Q: The target is acyl-CoA-binding protein from Mycenaceae: MAKEKFEAATEIAKNLPRHASLKRSGDDALYLYGYYMQATAGDNNTPRPGASLKAKWDAWNSAKGTPKEKACTMYVERVVKILTAAGDPESKRYLAQIEAAK

The starting antibody Fv, with heavy (HC) and light (LC) chains each numbered sequentially, is: VH: QVQLQQSGAELARPGASVKLSCKASGYTFTSYYMSWVKQRTGQGLEWIGENDIKDGYTYHNEKFRGKATLTADKSSSTAYVQLSSLTSEDSAVYFCARHRDEGGMDYWGQGTLVTVSA VL: DVLMTQTPLSLPVSLGDQASISCRSSQSDPFDFHYGSLEWYLQKPGQSPKLLIYKASDRASGVPDRFSGSGSGTDFTLKISRVEAEDLGVYYCFQASTKGDTFGGGTKLEIK

Backbone model:
Amino acid sequence: MAKEKFEAATEIAKNLPRHASLKRSGDDALYLYGYYMQATAGDNNTPRPGASLKAKWDAWNSAKGTPKEKACTMYVERVVKILTAAGDPESKRYLAQIEAAK
Amino acid sequence: QVQLQQSGAELARPGASVKLSCKASGYTFTSYYMSWVKQRTGQGLEWIGENDIKDGYTYHNEKFRGKATLTADKSSSTAYVQLSSLTSEDSAVYFCARHRDEGGMDYWGQGTLVTVSA
Amino acid sequence: DVLMTQTPLSLPVSLGDQASISCRSSQSDPFDFHYGSLEWYLQKPGQSPKLLIYKASDRASGVPDRFSGSGSGTDFTLKISRVEAEDLGVYYCFQASTKGDTFGGGTKLEIK
Repeated sequence: MAKEKFEAATEIAKNLPRHASLKRSGDDALYLYGYYMQATAGDNNTPRPGASLKAKWDAWNSAKGTPKEKACTMYVERVVKILTAAGDPESKRYLAQIEAAK
Repeated sequence: QVQLQQSGAELARPGASVKLSCKASGYTFTSYYMSWVKQRTGQGLEWIGENDIKDGYTYHNEKFRGKATLTADKSSSTAYVQLSSLTSEDSAVYFCARHRDEGGMDYWGQGTLVTVSA
Repeated sequence: DVLMTQTPLSLPVSLGDQASISCRSSQSDPFDFHYGSLEWYLQKPGQSPKLLIYKASDRASGVPDRFSGSGSGTDFTLKISRVEAEDLGVYYCFQASTKGDTFGGGTKLEIK
């Protein structure tokens, strides 16, 4: 149940950058990245990277210790929050997709 | 105004070492990484590595590990790259560039030419 | 061990044309669709490189809106909607990854 909604939410997240008026804030993008990595790979045990990857690495680090199923839930809830705030017809279609996922 | 001023051209013999400098001004030096980039005449850009000026953490292109040593002096706002055991392959222009935590080398020095010849 | 392949190597254009430059990574990085890490640079003759795009699609300060970046995973594109004389030079992509950071080989944008 949480896994199916998570898969739907990740497919939708691939399209979020295409909404210029909906472009994710840096905080939302990093939050989604961090919980995506926690959900799919678990705790961050990778070595410290260079500048271009540091923010992503820190976001994943901040999710450390979150169980994978809970990380899926946190990811989905943030995507729902972003889509709800946008409120446009396309965002409402995406919300319906997440709700319908089994 | 952000400015990165690099040291002057170097002429060196094979086997020697050189240390190139990059003096930063117009921003908080310790808030950014400093990257170094190599460009041989008529060729593309090669990323050498970078260091986080705040704590000295260094991240190298593996190709340049042992060749290039990155350091910085916070008190003079100056970053350095030392090139060791020079060969003709090290003849190039070397750029420093300020590298943002979010990505992007947004300000570049003018480059320093290093020529290695017998 | 990341290889970045740019195509074409040379792109002759007329002023006012649309131009499209591709960069392909040898590694798929699933992280890019949330928070991109690909950068684009322009180096004009005799000058230092200049940042155009970071995070795959974000324009750097002062970069005209005729420049746009797109793509994720292994395939990235820089588009110039109307080429001006000041846009001529060599374009480089730059990919950061956990396996290392690397530049592409360059694409020369020139007048035909």

A: All structures and binding outcomes here are computed, not measured.

Q: In what direction, if any, does tryptophan in place of LC Phe33 move binding?

A: Predicted binding stays about level, so phenylalanine remains. The larger CDR-L1 ring keeps target Lys14 but trades Ala13 and a backbone hydrogen bond to Arg24 for Thr10 and Tyr36, apparently an even exchange.

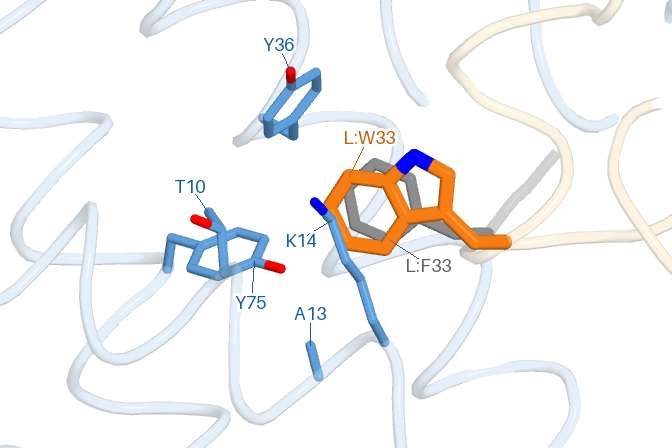
Tryptophan (orange) in place of LC Phe33 (gray), with target Thr10, Ala13, Lys14 and Tyr36 (blue). In every panel, a dashed line is a polar contact in that particular model; the description keeps to bonds found in a majority of the models.

Q: Does glycine in place of LC Phe31 raise, lower or preserve binding?

A: It raises predicted binding and is kept. The ring rests against target Tyr33, whereas glycine only grazes Tyr33, Tyr36 and Met37. HC Glu50 and HC Asp101 gain contacts, so removing bulk may let the antibody settle differently.

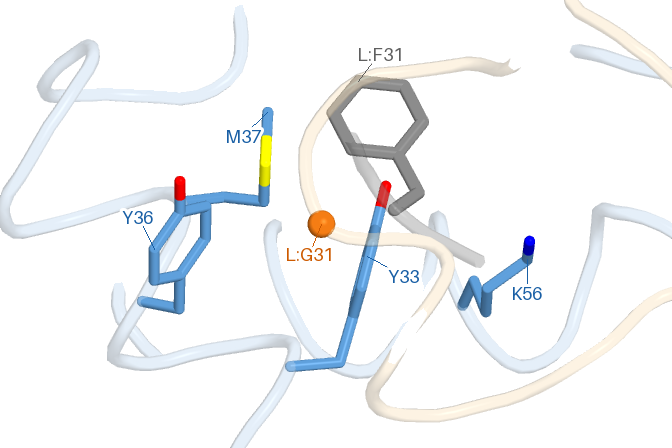
Glycine in place of LC Phe31, with target Tyr33, Tyr36 and Met37.

Q: Do serine in place of LC Gly31 and glutamine in place of LC Ser37 weaken or strengthen the grip?

A: They weaken the modelled grip. Serine meets target Tyr33 and Tyr36, while glutamine exchanges a hydrogen bond to target Lys56 for one to the Ser52 backbone. Either change could be responsible.

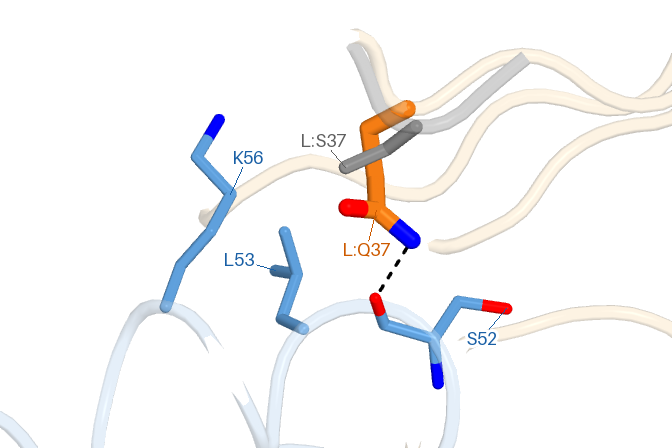
Glutamine in place of LC Ser37, with target Ser52, Leu53 and Lys56.

Q: Which binds more tightly, the mutant with leucine in place of LC His34 or the best design so far?

A: The mutant is predicted to, and leucine carries forward. Both residues nestle among target Leu32, Tyr33, Tyr36 and Tyr75. Histidine's hydrogen bond to Tyr75 disappears, suggesting that this largely hydrophobic pocket values a nonpolar occupant more.

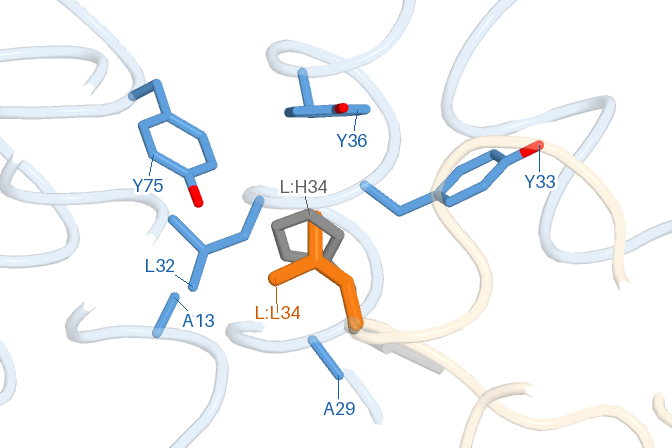
Leucine in place of LC His34, with target Leu32, Tyr33, Tyr36 and Tyr75.

Q: Which way does binding move with glycine in place of LC Ser37 and threonine in place of LC Ser97?

A: Sharply downward, as computed. Glycine gives up faint contacts with target Ser52, Leu53 and Lys56, while threonine, like serine, just brushes Leu53. LC Leu34 loses part of its pocket, perhaps because CDR-L1 rearranges.

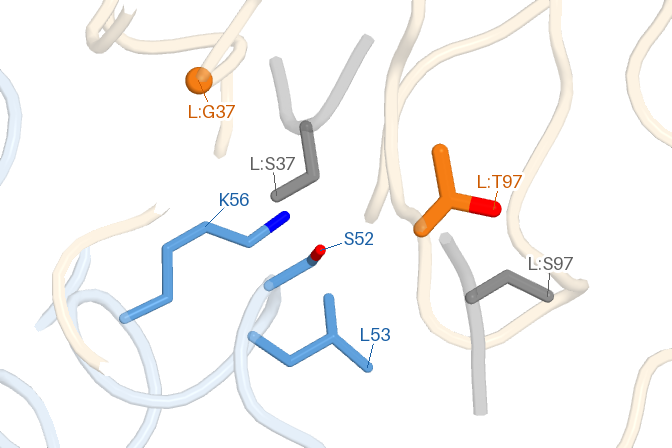
Glycine in place of LC Ser37 and threonine in place of LC Ser97, with target Ser52, Leu53 and Lys56.

Q: Does arginine in place of HC Asp101 raise, lower or preserve binding?

A: It greatly lowers predicted binding. This CDR-H3 aspartate lies against target Lys54, so arginine plausibly brings charge repulsion, though the mutant cannot be placed reliably.

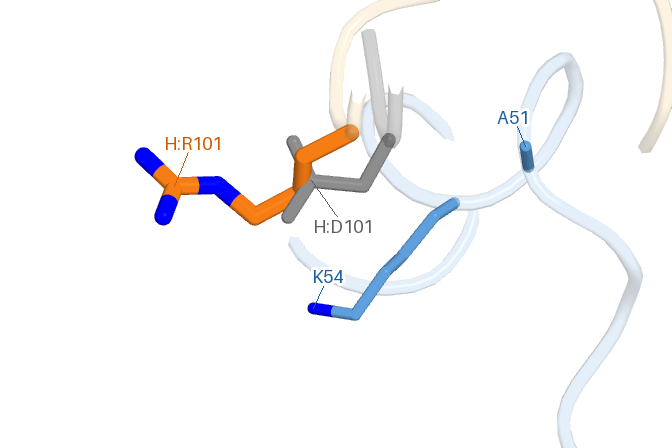
Arginine in place of HC Asp101, overlaid on the earlier pose, with target Ala51 and Lys54.

Q: Does alanine in place of LC Asp58 weaken or strengthen the grip?

A: It weakens the expected grip. Neither residue at this CDR-L2 position steadily touches the target. LC Pro30 and LC Leu34 lose packing, but the contacts do not explain why.

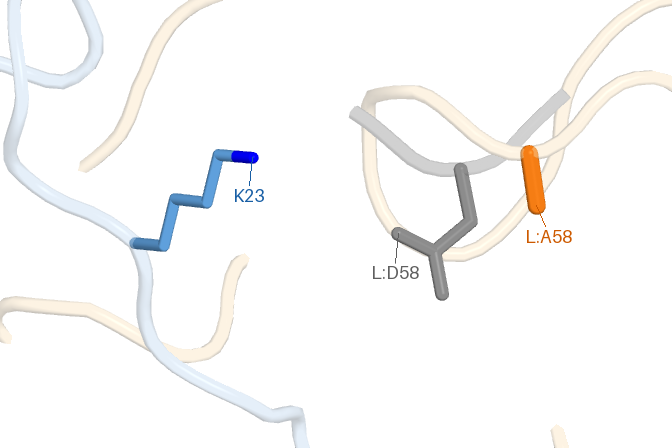
Alanine in place of LC Asp58, with target Lys23.

Q: Which binds more tightly, the best design so far or a mutant with glutamate in place of LC Asp32 and phenylalanine in place of LC Leu34?

A: The best design so far, by prediction. Glutamate preserves the salt bridge to target Lys56, and phenylalanine adds target Ala13 to the pocket contacts, but HC Asp101 leaves target Lys54. Either larger side chain may disturb the fit.

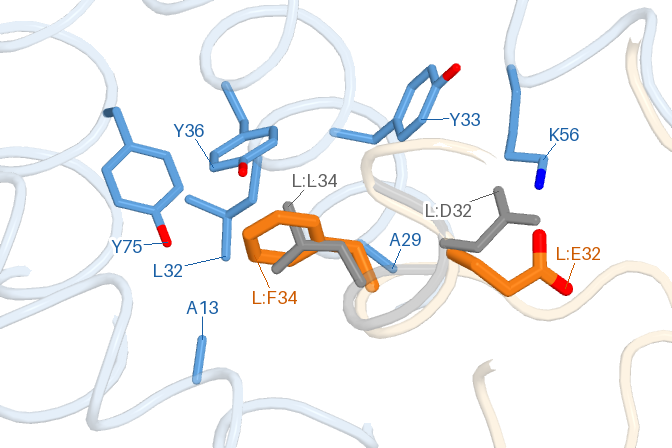
Glutamate in place of LC Asp32 and phenylalanine in place of LC Leu34, with target Ala13, Tyr36 and Lys56.

Q: In what direction does phenylalanine in place of HC Tyr57 move binding?

A: Downward, as modelled. The CDR-H2 ring still leans on target Arg48, but without its hydroxyl it cannot hydrogen-bond to that residue's backbone. This may contribute, as may packing lost in CDR-L1.

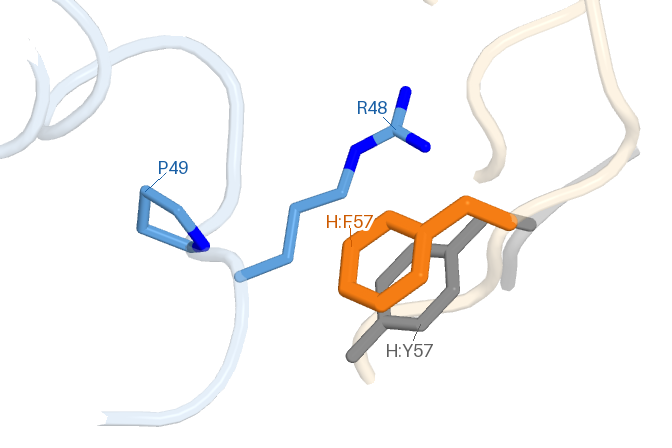
Phenylalanine in place of HC Tyr57, with target Arg48 and Pro49.

Q: Do tryptophan in place of HC His99 and glutamine in place of HC Asp101 raise, lower or preserve binding?

A: They lower predicted binding substantially. Tryptophan covers target Ala51 and Ser52 without histidine's hydrogen bond to Ser52, and glutamine lets go of target Lys54. Both losses could matter.

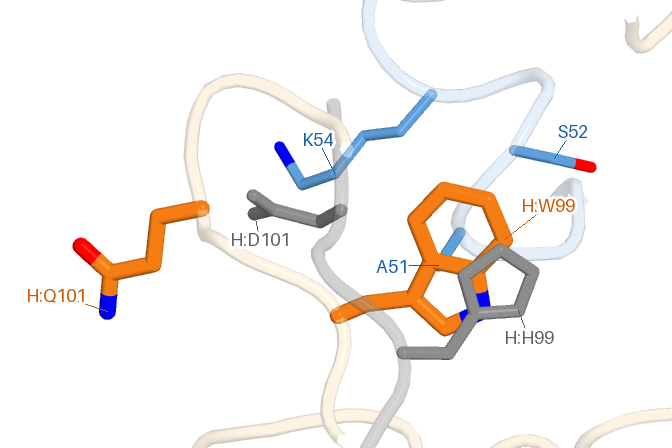
Tryptophan in place of HC His99 and glutamine in place of HC Asp101, with target Ala51, Ser52 and Lys54.

Q: Do valine in place of HC Glu50 and tryptophan in place of HC Arg100 weaken or strengthen the grip?

A: The computed grip is much weaker. Valine touches target Gly50 but cannot reproduce glutamate's hydrogen bond to the Ala51 backbone, a possible cause. Tryptophan also loses arginine's glancing contact with target Ala51.

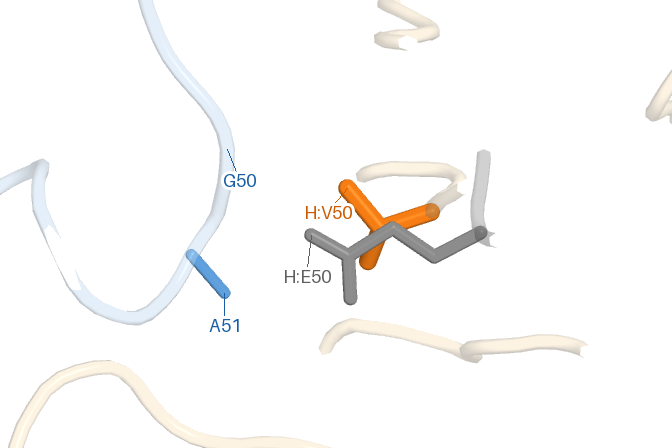
Valine in place of HC Glu50, with target Gly50 and Ala51.

Q: How does a mutant with aspartate in place of HC His99 and valine in place of LC Tyr35 compare with the best design so far?

A: It is predicted to bind far less tightly, and its placement is uncertain. Histidine hydrogen-bonds to target Ser52, and tyrosine spans target Ala29, Leu30 and Lys56. The shorter replacements may not reach those partners.

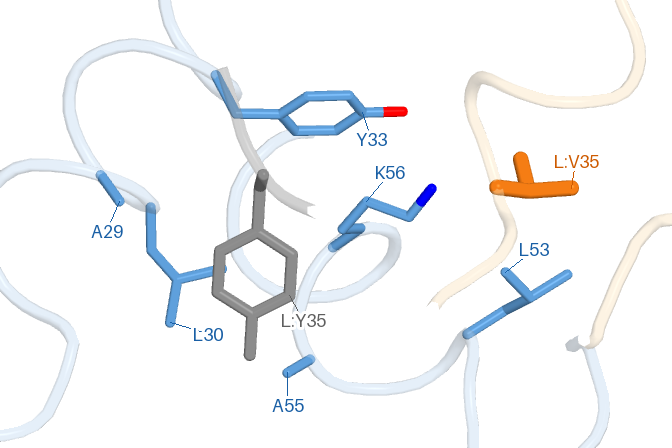
Valine in place of LC Tyr35, overlaid on the earlier pose, with target Ala29, Leu30 and Lys56.

Q: Which way does binding move with arginine in place of HC Asp52 and alanine in place of LC Ser37?

A: Steeply downward in the prediction, with no dependable bound structure. The aspartate forms a salt bridge with target Arg48, which arginine would probably repel. The serine only skims the target, though its loss may also count.

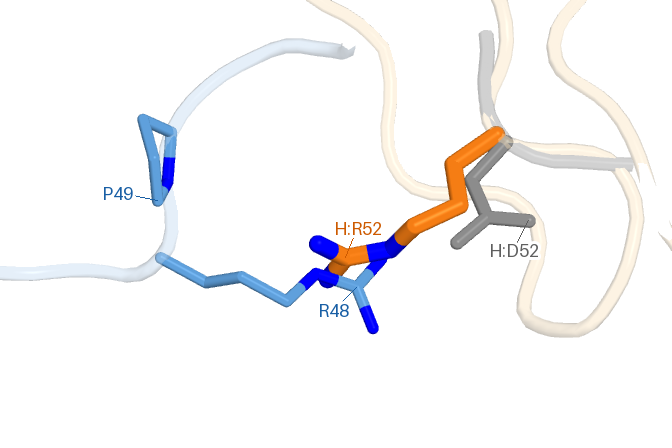
Arginine in place of HC Asp52, overlaid on the earlier pose, with target Arg48 and Pro49.

Q: Do valine in place of LC Phe33 and phenylalanine in place of LC Leu34 raise, lower or preserve binding?

A: They greatly lower expected binding. Valine keeps target Lys14 but loses Thr10 and Tyr36. The new ring shifts away from the target's three pocket tyrosines toward Leu16 and Pro17, suggesting a displaced hydrophobic anchor.

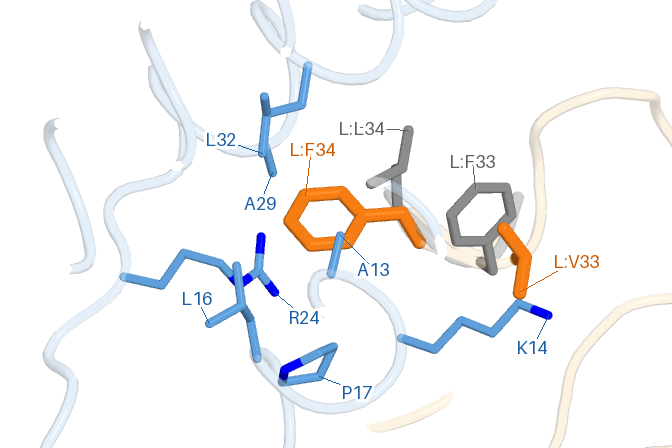
Valine in place of LC Phe33 and phenylalanine in place of LC Leu34, with target Lys14, Leu16 and Pro17.

Q: Do glycine in place of HC Tyr33 and alanine in place of LC Asp58 weaken or strengthen the grip?

A: They severely weaken the modelled grip. Glycine loses tyrosine's hold on target Pro49, Gly50 and Ala51, and both salt bridges to target Arg48 vanish. The alanine, still without steady contact, costs less alone, so glycine probably adds to the damage.

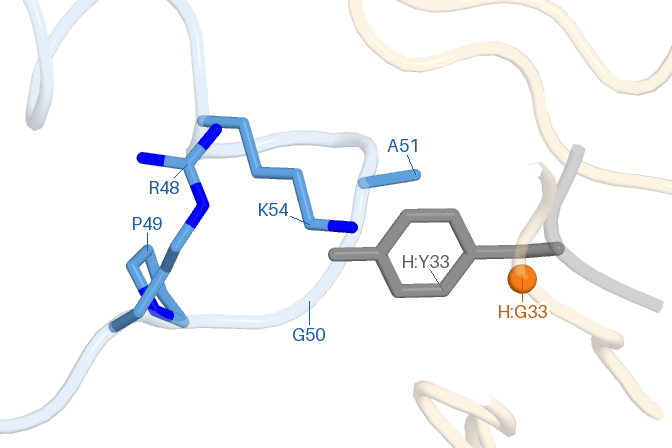
Glycine in place of HC Tyr33, with target Arg48, Pro49, Gly50 and Ala51.

Q: Which binds more tightly, the best design so far or a mutant with histidine in place of HC Tyr33 and lysine in place of LC Gly36?

A: The mutant, by prediction, and both changes are kept. Histidine stays against target Gly50 and Ala51 but drops the hydrogen bond to the Pro49 backbone. HC Tyr59 now bonds to that backbone and to target Arg48, while HC Tyr57 and LC Glu39 lose hydrogen bonds. Lysine, like glycine, makes no lasting contact, but neither change can be credited alone.

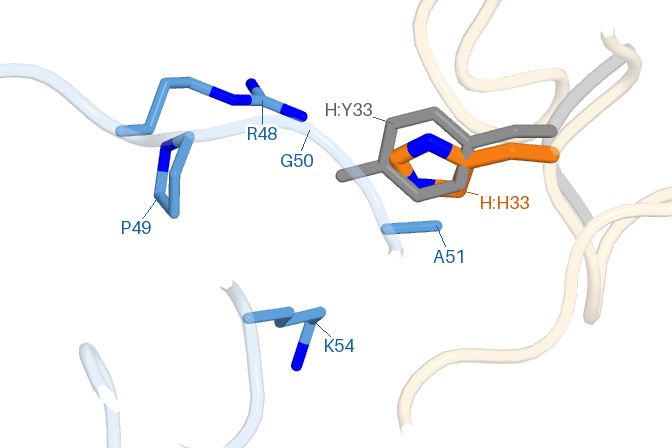
Histidine in place of HC Tyr33, with target Arg48, Pro49, Gly50 and Ala51.

Q: In what direction do tryptophan in place of LC Leu34 and glycine in place of LC Tyr35 move binding?

A: Far downward, as computed. Tryptophan, perhaps too bulky for the pocket, leaves the target's tyrosines for Ala13, Leu16, Asp28 and Ala29. Glycine forfeits the contacts with target Leu30 and Lys56.

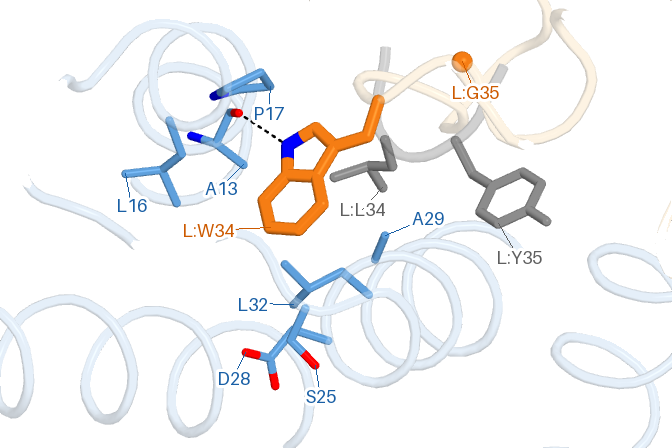
Tryptophan in place of LC Leu34 and glycine in place of LC Tyr35, with target Ala13, Leu16, Asp28 and Ala29.

Q: Which design is best overall?

A: The one carrying HC His33, LC Gly31, LC Leu34 and LC Lys36, predicted to bind far better than the start, with a confidently modelled interface: VH: QVQLQQSGAELARPGASVKLSCKASGYTFTSYHMSWVKQRTGQGLEWIGENDIKDGYTYHNEKFRGKATLTADKSSSTAYVQLSSLTSEDSAVYFCARHRDEGGMDYWGQGTLVTVSA VL: DVLMTQTPLSLPVSLGDQASISCRSSQSDPGDFLYKSLEWYLQKPGQSPKLLIYKASDRASGVPDRFSGSGSGTDFTLKISRVEAEDLGVYYCFQASTKGDTFGGGTKLEIK

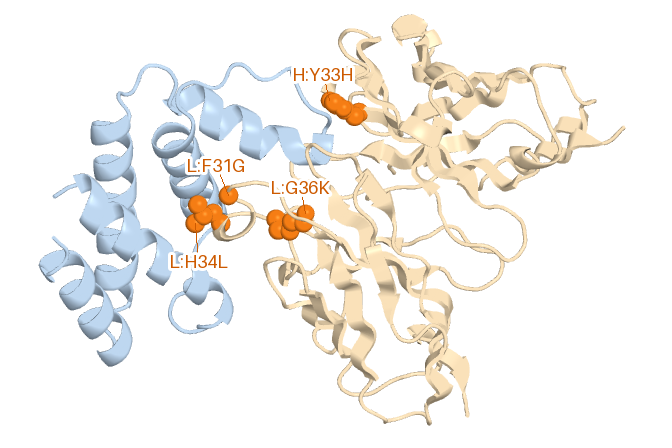
The final complex, with the target pale blue, the binder pale orange and changed side chains as orange spheres.

Q: What does this target want from a binder?

A: Against the target's helices, the predictions favor hydrophobic packing from CDR-L1: leucine at LC 34 in the tyrosine-lined pocket, aromatic rings at LC 33 and LC 35, and glycine at LC 31.

Along target Arg48 to Lys56, they favor acids facing positive charges: HC Asp52 and HC Asp55 for Arg48, HC Asp101 for Lys54, and LC Asp32 for Lys56. Rings at HC 33 and HC 57 cover this stretch, while HC Glu50, HC Tyr59 and HC His99 supply hydrogen bonds.

They disfavor arginine at HC 101, phenylalanine at HC 57 and alanine at LC 58. Paired changes also argue, less directly, against arginine at HC 52, large rings at LC 34, and small residues at HC 33, LC 33 or LC 35.